# A nanobody against a Micrococcales N-acetyltransferase domain-containing protein

The surface covered by this nanobody was made mostly of loops and short stretches of helix. It included a proline-rich area, an acidic loop, and a helix end bearing two arginines. The target was an N-acetyltransferase domain-containing protein from Micrococcales, possibly a single domain of it.

Target sequence: MAALEFRPANEVPFDDVQTVLGSSQAGRCQCQRQVLGDRSWWDMPVGERRMRLAEQSCAGDPAAPTTSGLVAYDDGEPAGWVAVAPRPTYRRYYGRSPVVWRGRHEDRDDDGVWVAACFVVRAGHRGGGLMYELAAAAVDFARSRGATALEGYPIVAADGGEVVWDEASVGTPQVFAAAGLTQVSAPTSRRRVVRIDFDEVSPP

Starting nanobody: EVQLVESGGGLVQTGDSLRLSCAASGSIGRFRLMAWFRQAPGKQRELVARVARNGYIEYADFAKVRFTISRDTAKQTVYLQMSSLRPEDTAVYYCAVVRRLKAYWGQGTQVTVSS

Folding the sequences together gives this model.
Amino acid sequence: MAALEFRPANEVPFDDVQTVLGSSQAGRCQCQRQVLGDRSWWDMPVGERRMRLAEQSCAGDPAAPTTSGLVAYDDGEPAGWVAVAPRPTYRRYYGRSPVVWRGRHEDRDDDGVWVAACFVVRAGHRGGGLMYELAAAAVDFARSRGATALEGYPIVAADGGEVVWDEASVGTPQVFAAAGLTQVSAPTSRRRVVRIDFDEVSPP
Amino acid sequence: EVQLVESGGGLVQTGDSLRLSCAASGSIGRFRLMAWFRQAPGKQRELVARVARNGYIEYADFAKVRFTISRDTAKQTVYLQMSSLRPEDTAVYYCAVVRRLKAYWGQGTQVTVSS
């Protein structure tokens, strides 16, 4: 039976990432909303956003020591994307008083804490639970690359089928809970901070 | 500034073993990843093995049986034990380490396996 396969983005062609993102809102964003986090996002042409994503992911370079995401393949077809990288990568969550830091006292620059920051399921591959599989894969990937924790910053949906893209792309509390993350903060009525901490492991 | 010193390469015969070492200095704190890559003449550099600071290990398919990566976190050193060497293992072997958001590379050590 054909199975879901998750591949680090540096090990796949950049065109496969672009196929998942498509030409709609994900294709215009190129996952740069989370990385830039300020007015520079709004002023940046889509072509520059694409170039930055190619650089961040190291797509097409299997010898890159790092990458910034995973691509899900469904029977060989690019089907999904999750941006997952050390938390300091995502500058949207840094600044004077970002919501996700309320009531928290920790080293914000700790590169052992990662974030699964952006989820995209390709049109035509939705409704089969792929976002749940992407979150699980992001947890496993972050752990395999030395993370001590993975966080998510989901928005509580008022109506599960009616959220705007920006809110859906960050994941949902249900998706993260199924991947083993638990809520550590609820700084607003809608924003949640969820987290899983990893233990050290013996090699398999 | 991170400095990497690789050692242990050389000329050996088919079936021999070698142990490569890579010592990292000039860093505060632990590296998130330590890895070995190799580049054979005329080929692209490829992963051999990586070890994460939490103990997770990944091997390339060609390395899973014959090579073992390990580390000494107190000395910030990563090792590659290579066994049952073959002529196709001939390559420059590079150490790489990752800290924060940056990768650092060693100069490489030559491994040559004669038939």

All structures described here, and every gain, loss or tie, came from computation rather than measurement. Residues are numbered sequentially along each chain, without an antibody numbering scheme.

At the start, the binder's CDR1 and CDR2 gathered around target R143–G146, while CDR3 reached target T66, P86 and D111. Binder F37, R45, A103 and W105 covered target A63 and P65. Each candidate was made from the working design, the best one so far, and compared with it. Replacements always refer to the binder.

## R30L

R30, in CDR1, had no lasting contact with the target. With leucine there, the candidate scored level with the working design and was not kept. L30 also stayed off the target, although binder L101 picked up a contact with target P88.

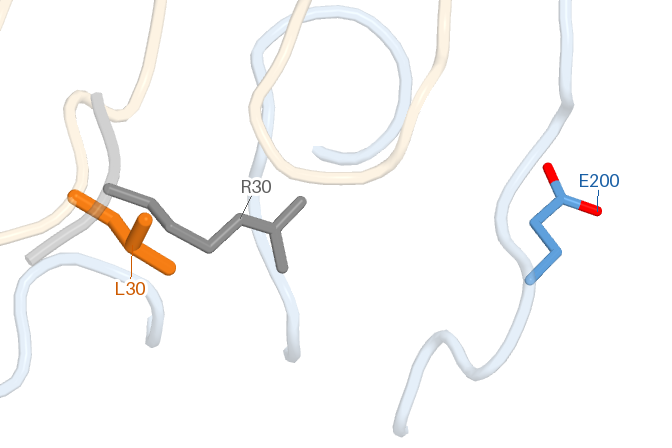
R30L near target E200, with the old side chain in gray, the new one in orange and target residues in blue. Only one of the repeated predictions is pictured each time, with dashes for its possible hydrogen bonds; the text counts only contacts that most of the models share.

## L33F

L33, also in CDR1, rested against target R145. The phenylalanine candidate scored far below the working design, and no reliable bound arrangement emerged. The larger, rigid ring may not have fitted the space beside R145.

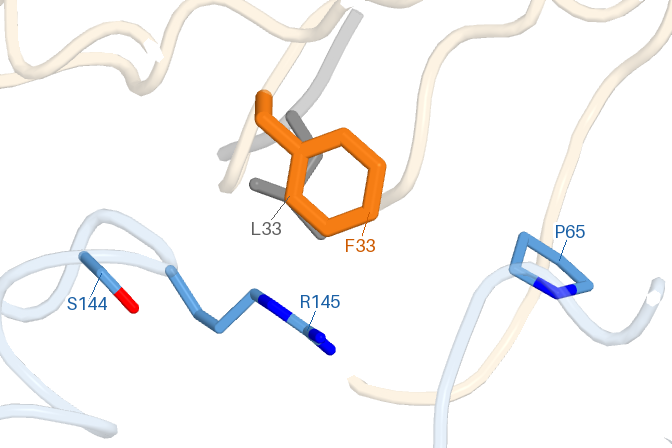
L33F with target P65, S144 and R145.

## R50E+L101V

R50, in CDR2, lay against target R145 despite their shared positive charge, and L101, in CDR3, touched target P86. Together these replacements scored far below the working design and left the binder's placement uncertain. Glutamate might have been expected to attract R145, but its effect could not be separated from that of the shorter valine.

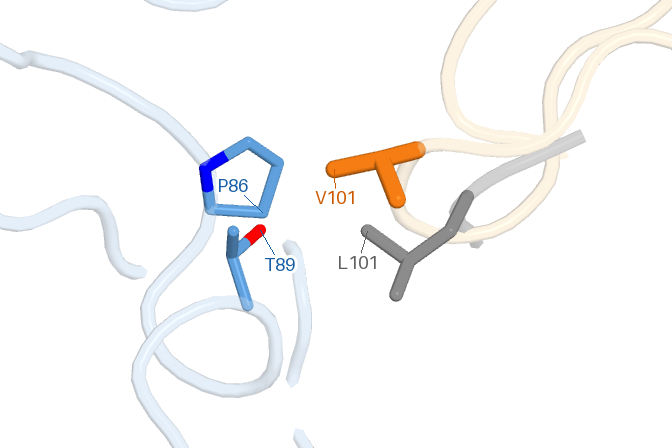
L101V with target P86 and T89.

## N54F+L101V

N54, in CDR2, hydrogen-bonded to the backbone of target R143, touched G146 and made a backbone-to-backbone bond with V201. Its replacement was paired with valine at 101, where leucine met target P86. The candidate scored far below the working design, with no dependable model of the complex. Phenylalanine cannot make asparagine's side-chain hydrogen bonds, though the valine could also have been responsible.

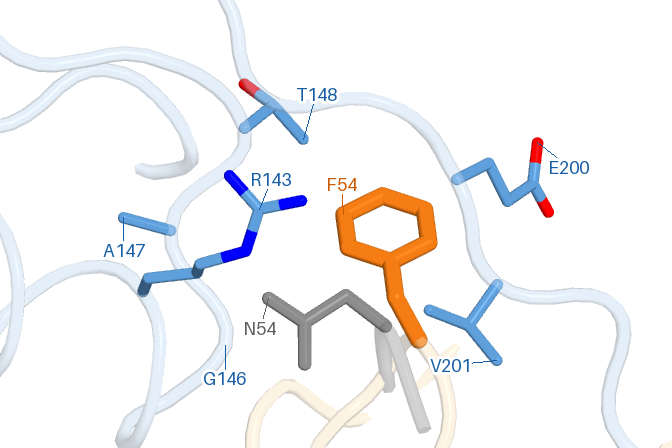
N54F with target R143, G146, A147 and V201.

## A52G

A52, in CDR2, grazed target S144, R145 and G146. Removing its methyl group gave a candidate that scored above the working design and took its place. G52 brushed only G146, while binder R32 gained a contact with target D111 and binder R53 formed a salt bridge with target D110. The extra room or flexibility probably helped the loop settle against the helix end.

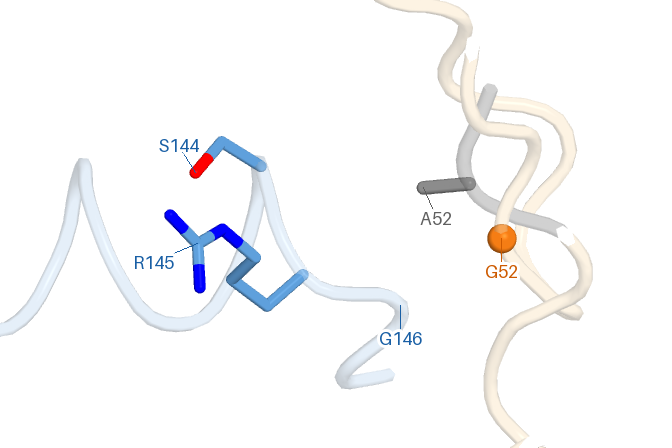
A52G with target S144, R145 and G146.

## G52H+L101I

In the new working design, G52 lightly touched target G146. L101 lay against target A85, P86 and T89, and its backbone hydrogen-bonded to T66. This pair of replacements scored far below that design.

H52 contacted R145 and G146 and bonded to the R145 backbone, and binder R50 gained a bond to the backbone of target P65. However, binder R32 lost its hold on target W114, R145 and G146, and I101 retained only T89. Histidine may have crowded out R32, but the isoleucine's share of the loss was unknown.

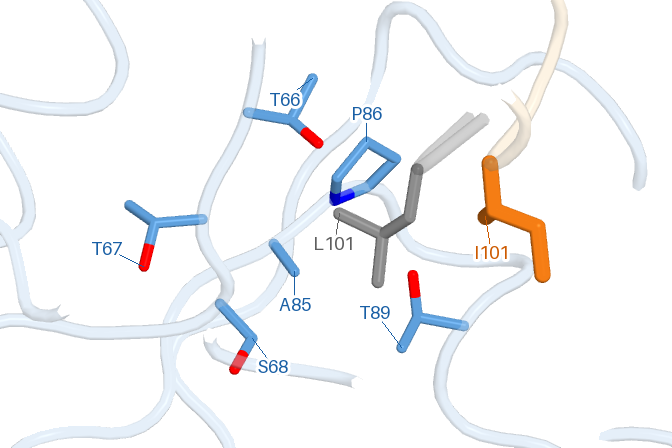
L101I with target T66, A85, P86 and T89.

## A103I

A103, in CDR3, sat against target P65. Isoleucine scored far below alanine, and the binder could not be placed with confidence. A bulky, branched side chain was probably too much for this close approach to the proline ring.

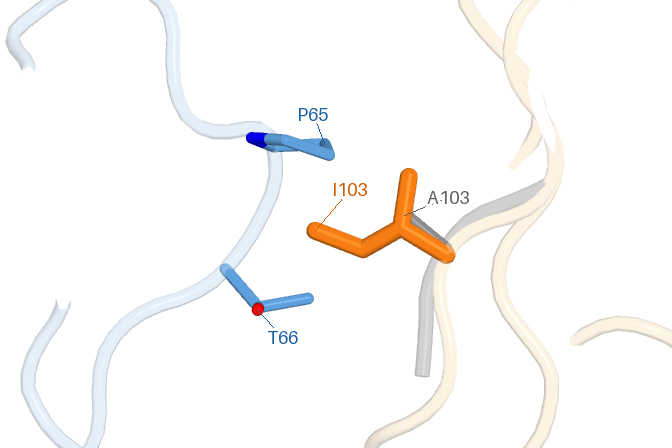
A103I superimposed on the working design, with target P65 and T66.

## R30K

R30 still made no persistent contact with the target. The lysine candidate scored above the working design and was carried forward. K30 stayed clear of the target too. Elsewhere, the salt bridge with target D111 passed from binder R53 to R32, and binder L101 left target P86. These contacts did not explain why lysine helped when leucine had not.

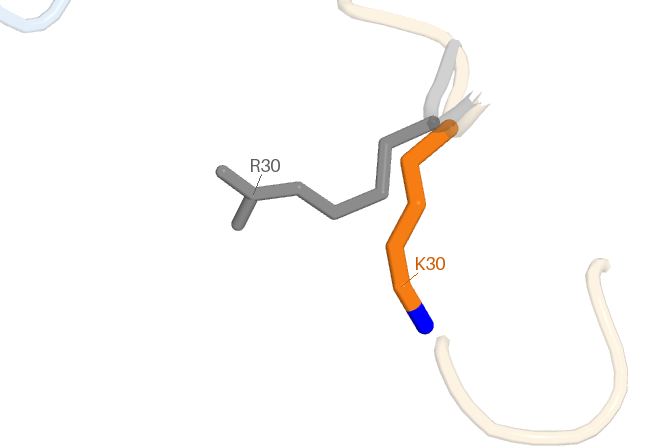
R30K, with no target residue near enough to be drawn.

## Y56S

Y56, in CDR2, covered target R143 and S144. With serine, the candidate scored below the working design. S56 hydrogen-bonded to the backbones of both residues but lay against only S144, and binder L101 lost its bond to target T66. The new bonds apparently did not make up for the broad surface of the ring.

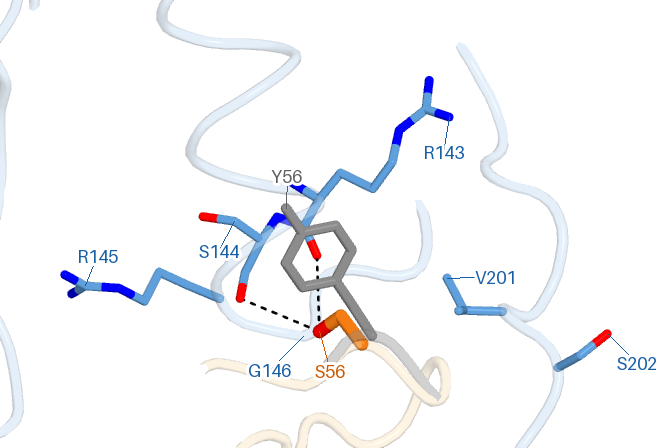
Y56S with target R143, S144 and R145.

## L101P

At this stage L101 touched target S68 and kept its backbone hydrogen bond to T66. Proline scored far below leucine and yielded no trustworthy bound structure. It restricts the backbone and lacks an amide hydrogen, so it may have distorted CDR3 as well as removing leucine's reach.

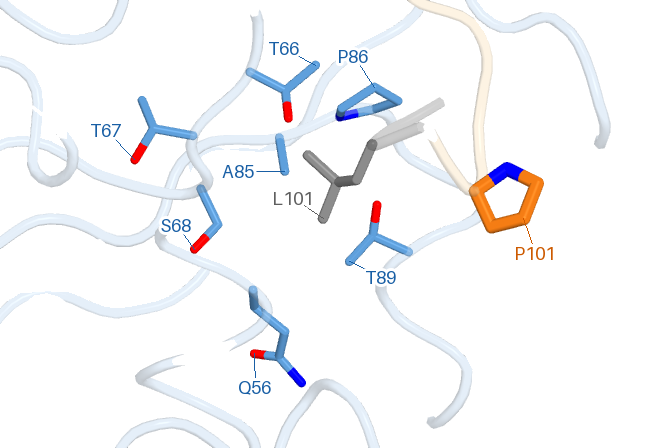
L101P superimposed on the working design, with target T66, S68 and P86.

## L101F

The same leucine, beside target S68 and bonded to T66, next became phenylalanine. The result scored far below the working design. F101 lay against target P88 and T89 instead, and binder R100 lost its contact with P88. Binder R32 reached target P86 and binder R53 regained target D111, without rescuing the candidate. The site seemed to depend on leucine's shape as well as its hydrophobicity.

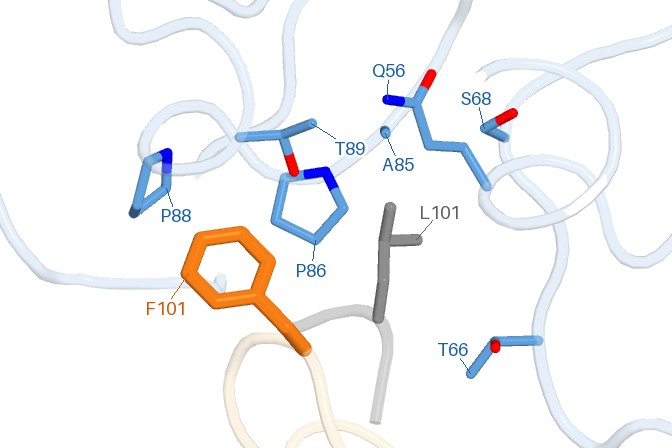
L101F with target T66, S68, P88 and T89.

## R50S

R50 remained against target R145, positive charge beside positive charge. Serine, tried alone, scored far below it. S50 made no sustained contact, the binder moved on the target, and binder R32 lost target D111 and G146. Arginines can stack despite their charge, and the long side chain likely supplied support that outweighed any repulsion.

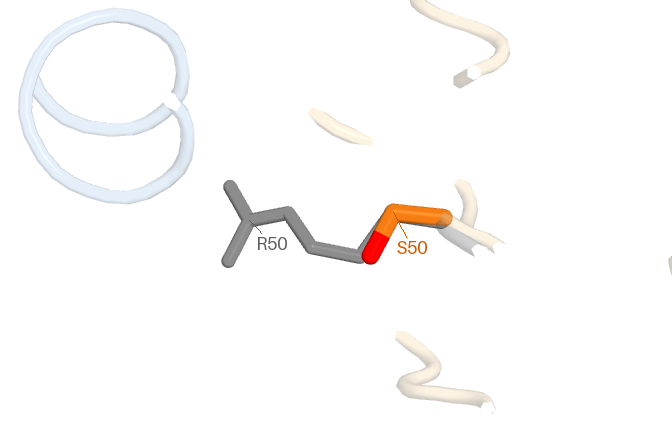
R50S, with the earlier binder superimposed on the candidate and no target residue near enough to be drawn.

## G55S

G55, in CDR2, had no regular partner on the target. The serine candidate scored far below the working design. S55 had no partner either, so the contacts offered no explanation. One possibility is that this turn needed backbone angles that glycine adopts most easily.

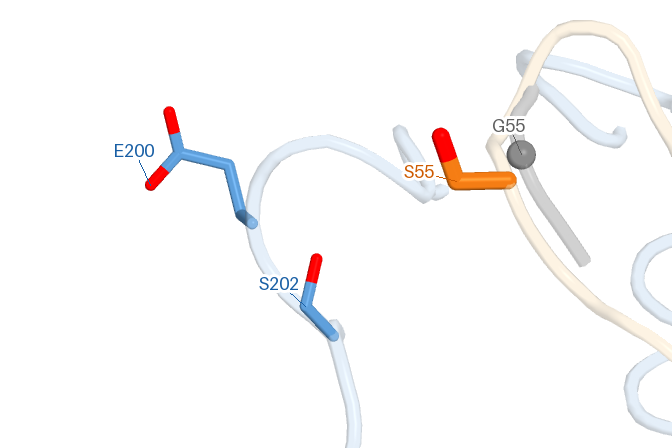
G55S near target E200 and S202.

## Y56H+L101M

Y56 covered target R143 and S144, while L101 met target S68 and T66. Replacing both scored far below the working design.

H56 kept only S144, and M101 lay against target T67, S68 and P86 without the T66 bond. Binder R32 moved from target D111 to P86, binder R53 and R100 gained contacts with D111, and R100 left target P88. Reduced coverage at 56 and a changed shape at 101 could each have contributed.

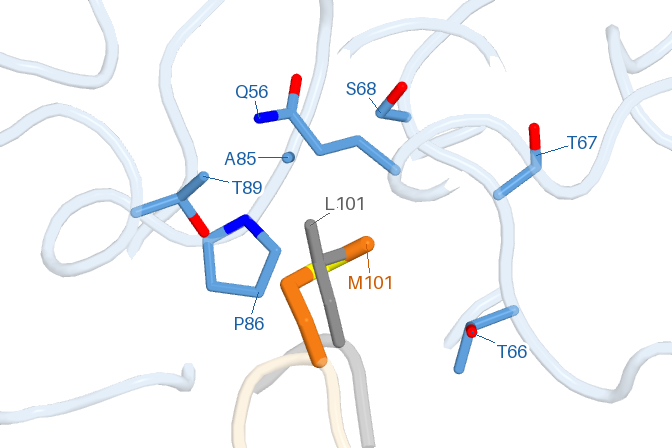
L101M with target T66, T67, S68 and P86.

## R32L

R32, in CDR1, lay against target D111, W114 and G146. It also formed a salt bridge with D111 and a hydrogen bond to the R145 backbone. Leucine scored above it, and this candidate became the working design.

L32 gave up both polar bonds but still touched D111, W114 and G146. Binder R53 took over the D111 salt bridge, while binder L101 lost its bond to target T66. A compact nonpolar side chain probably suited the tryptophan, with R53 available to pair with the aspartate.

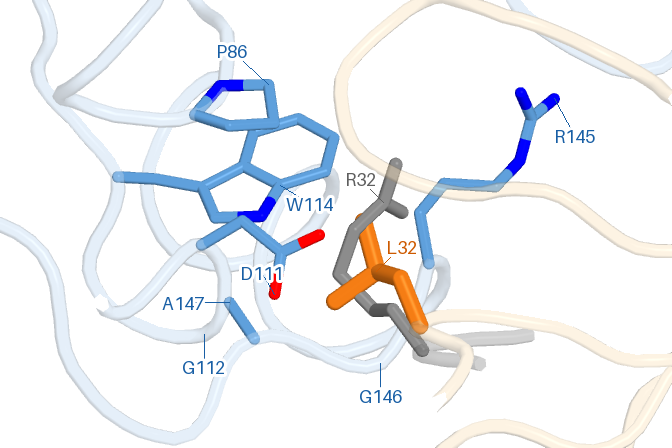
R32L with target D111, W114, R145 and G146.

## G29S+R100Y

G29, in CDR1, stood away from the target. R100, in CDR3, touched target P88 and D111 and bonded to D111 through its own backbone. The double replacement scored above the working design and was adopted.

S29 made no lasting contact. Y100 preserved the arginine's contacts and added a hydrogen bond to the backbone of target D109. An aromatic ring against proline is a plausible benefit, but neither replacement was tested alone.

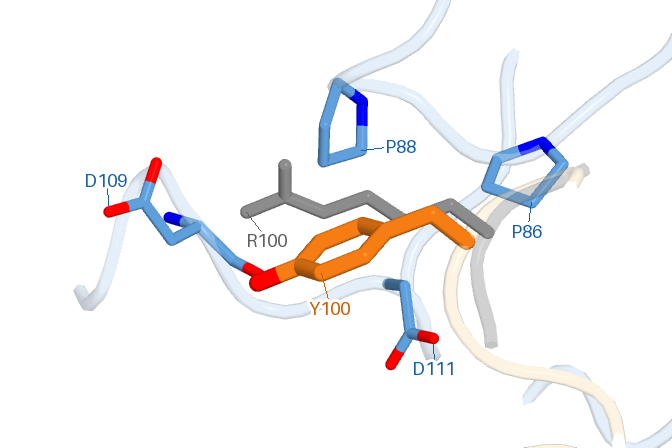
R100Y with target P86, P88, D109 and D111.

## The resulting design

The best design carried G29S+R30K+R32L+A52G+R100Y. It scored far above the starting nanobody, and its interface was predicted with confidence.

Final nanobody: EVQLVESGGGLVQTGDSLRLSCAASGSISKFLLMAWFRQAPGKQRELVARVGRNGYIEYADFAKVRFTISRDTAKQTVYLQMSSLRPEDTAVYYCAVVRYLKAYWGQGTQVTVSS

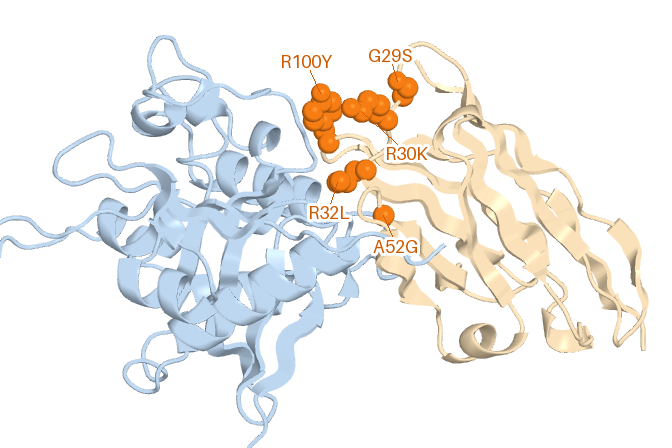
The final complex, with the target in pale blue, the binder in pale orange and side chains that differ from the start as orange spheres.

## What the predictions favor on this target

Around the target's R143–G146 helix end, the predictions favored binder L33 and the long R50 against R145, the broad Y56 ring over R143 and S144, and glycine at 52 and 55. Binder N54 supplied hydrogen bonds to the target backbone, though its importance was never isolated.

Beside target W114, they favored leucine over arginine at binder position 32. In the final model, the target's acidic loop was paired with binder R53 at D110 and D111, and with binder R99 at D111. Binder Y100 spanned target P88 and this loop, with its benefit seen only alongside S29. Lysine was preferred at binder position 30 for reasons that remained unclear.

At the target's prolines, the models favored leucine at binder position 101, near P86, and a small residue at 103, against P65. Binder F37, R45, V98 and W105 covered the target's A63–T66 loop but were never varied.

The predictions argued against extra bulk at binder positions 33 and 103, serine at 50, 55 or 56, and proline or phenylalanine at 101. On this surface, preserving fit appeared to matter more than adding hydrogen bonds or removing a like charge.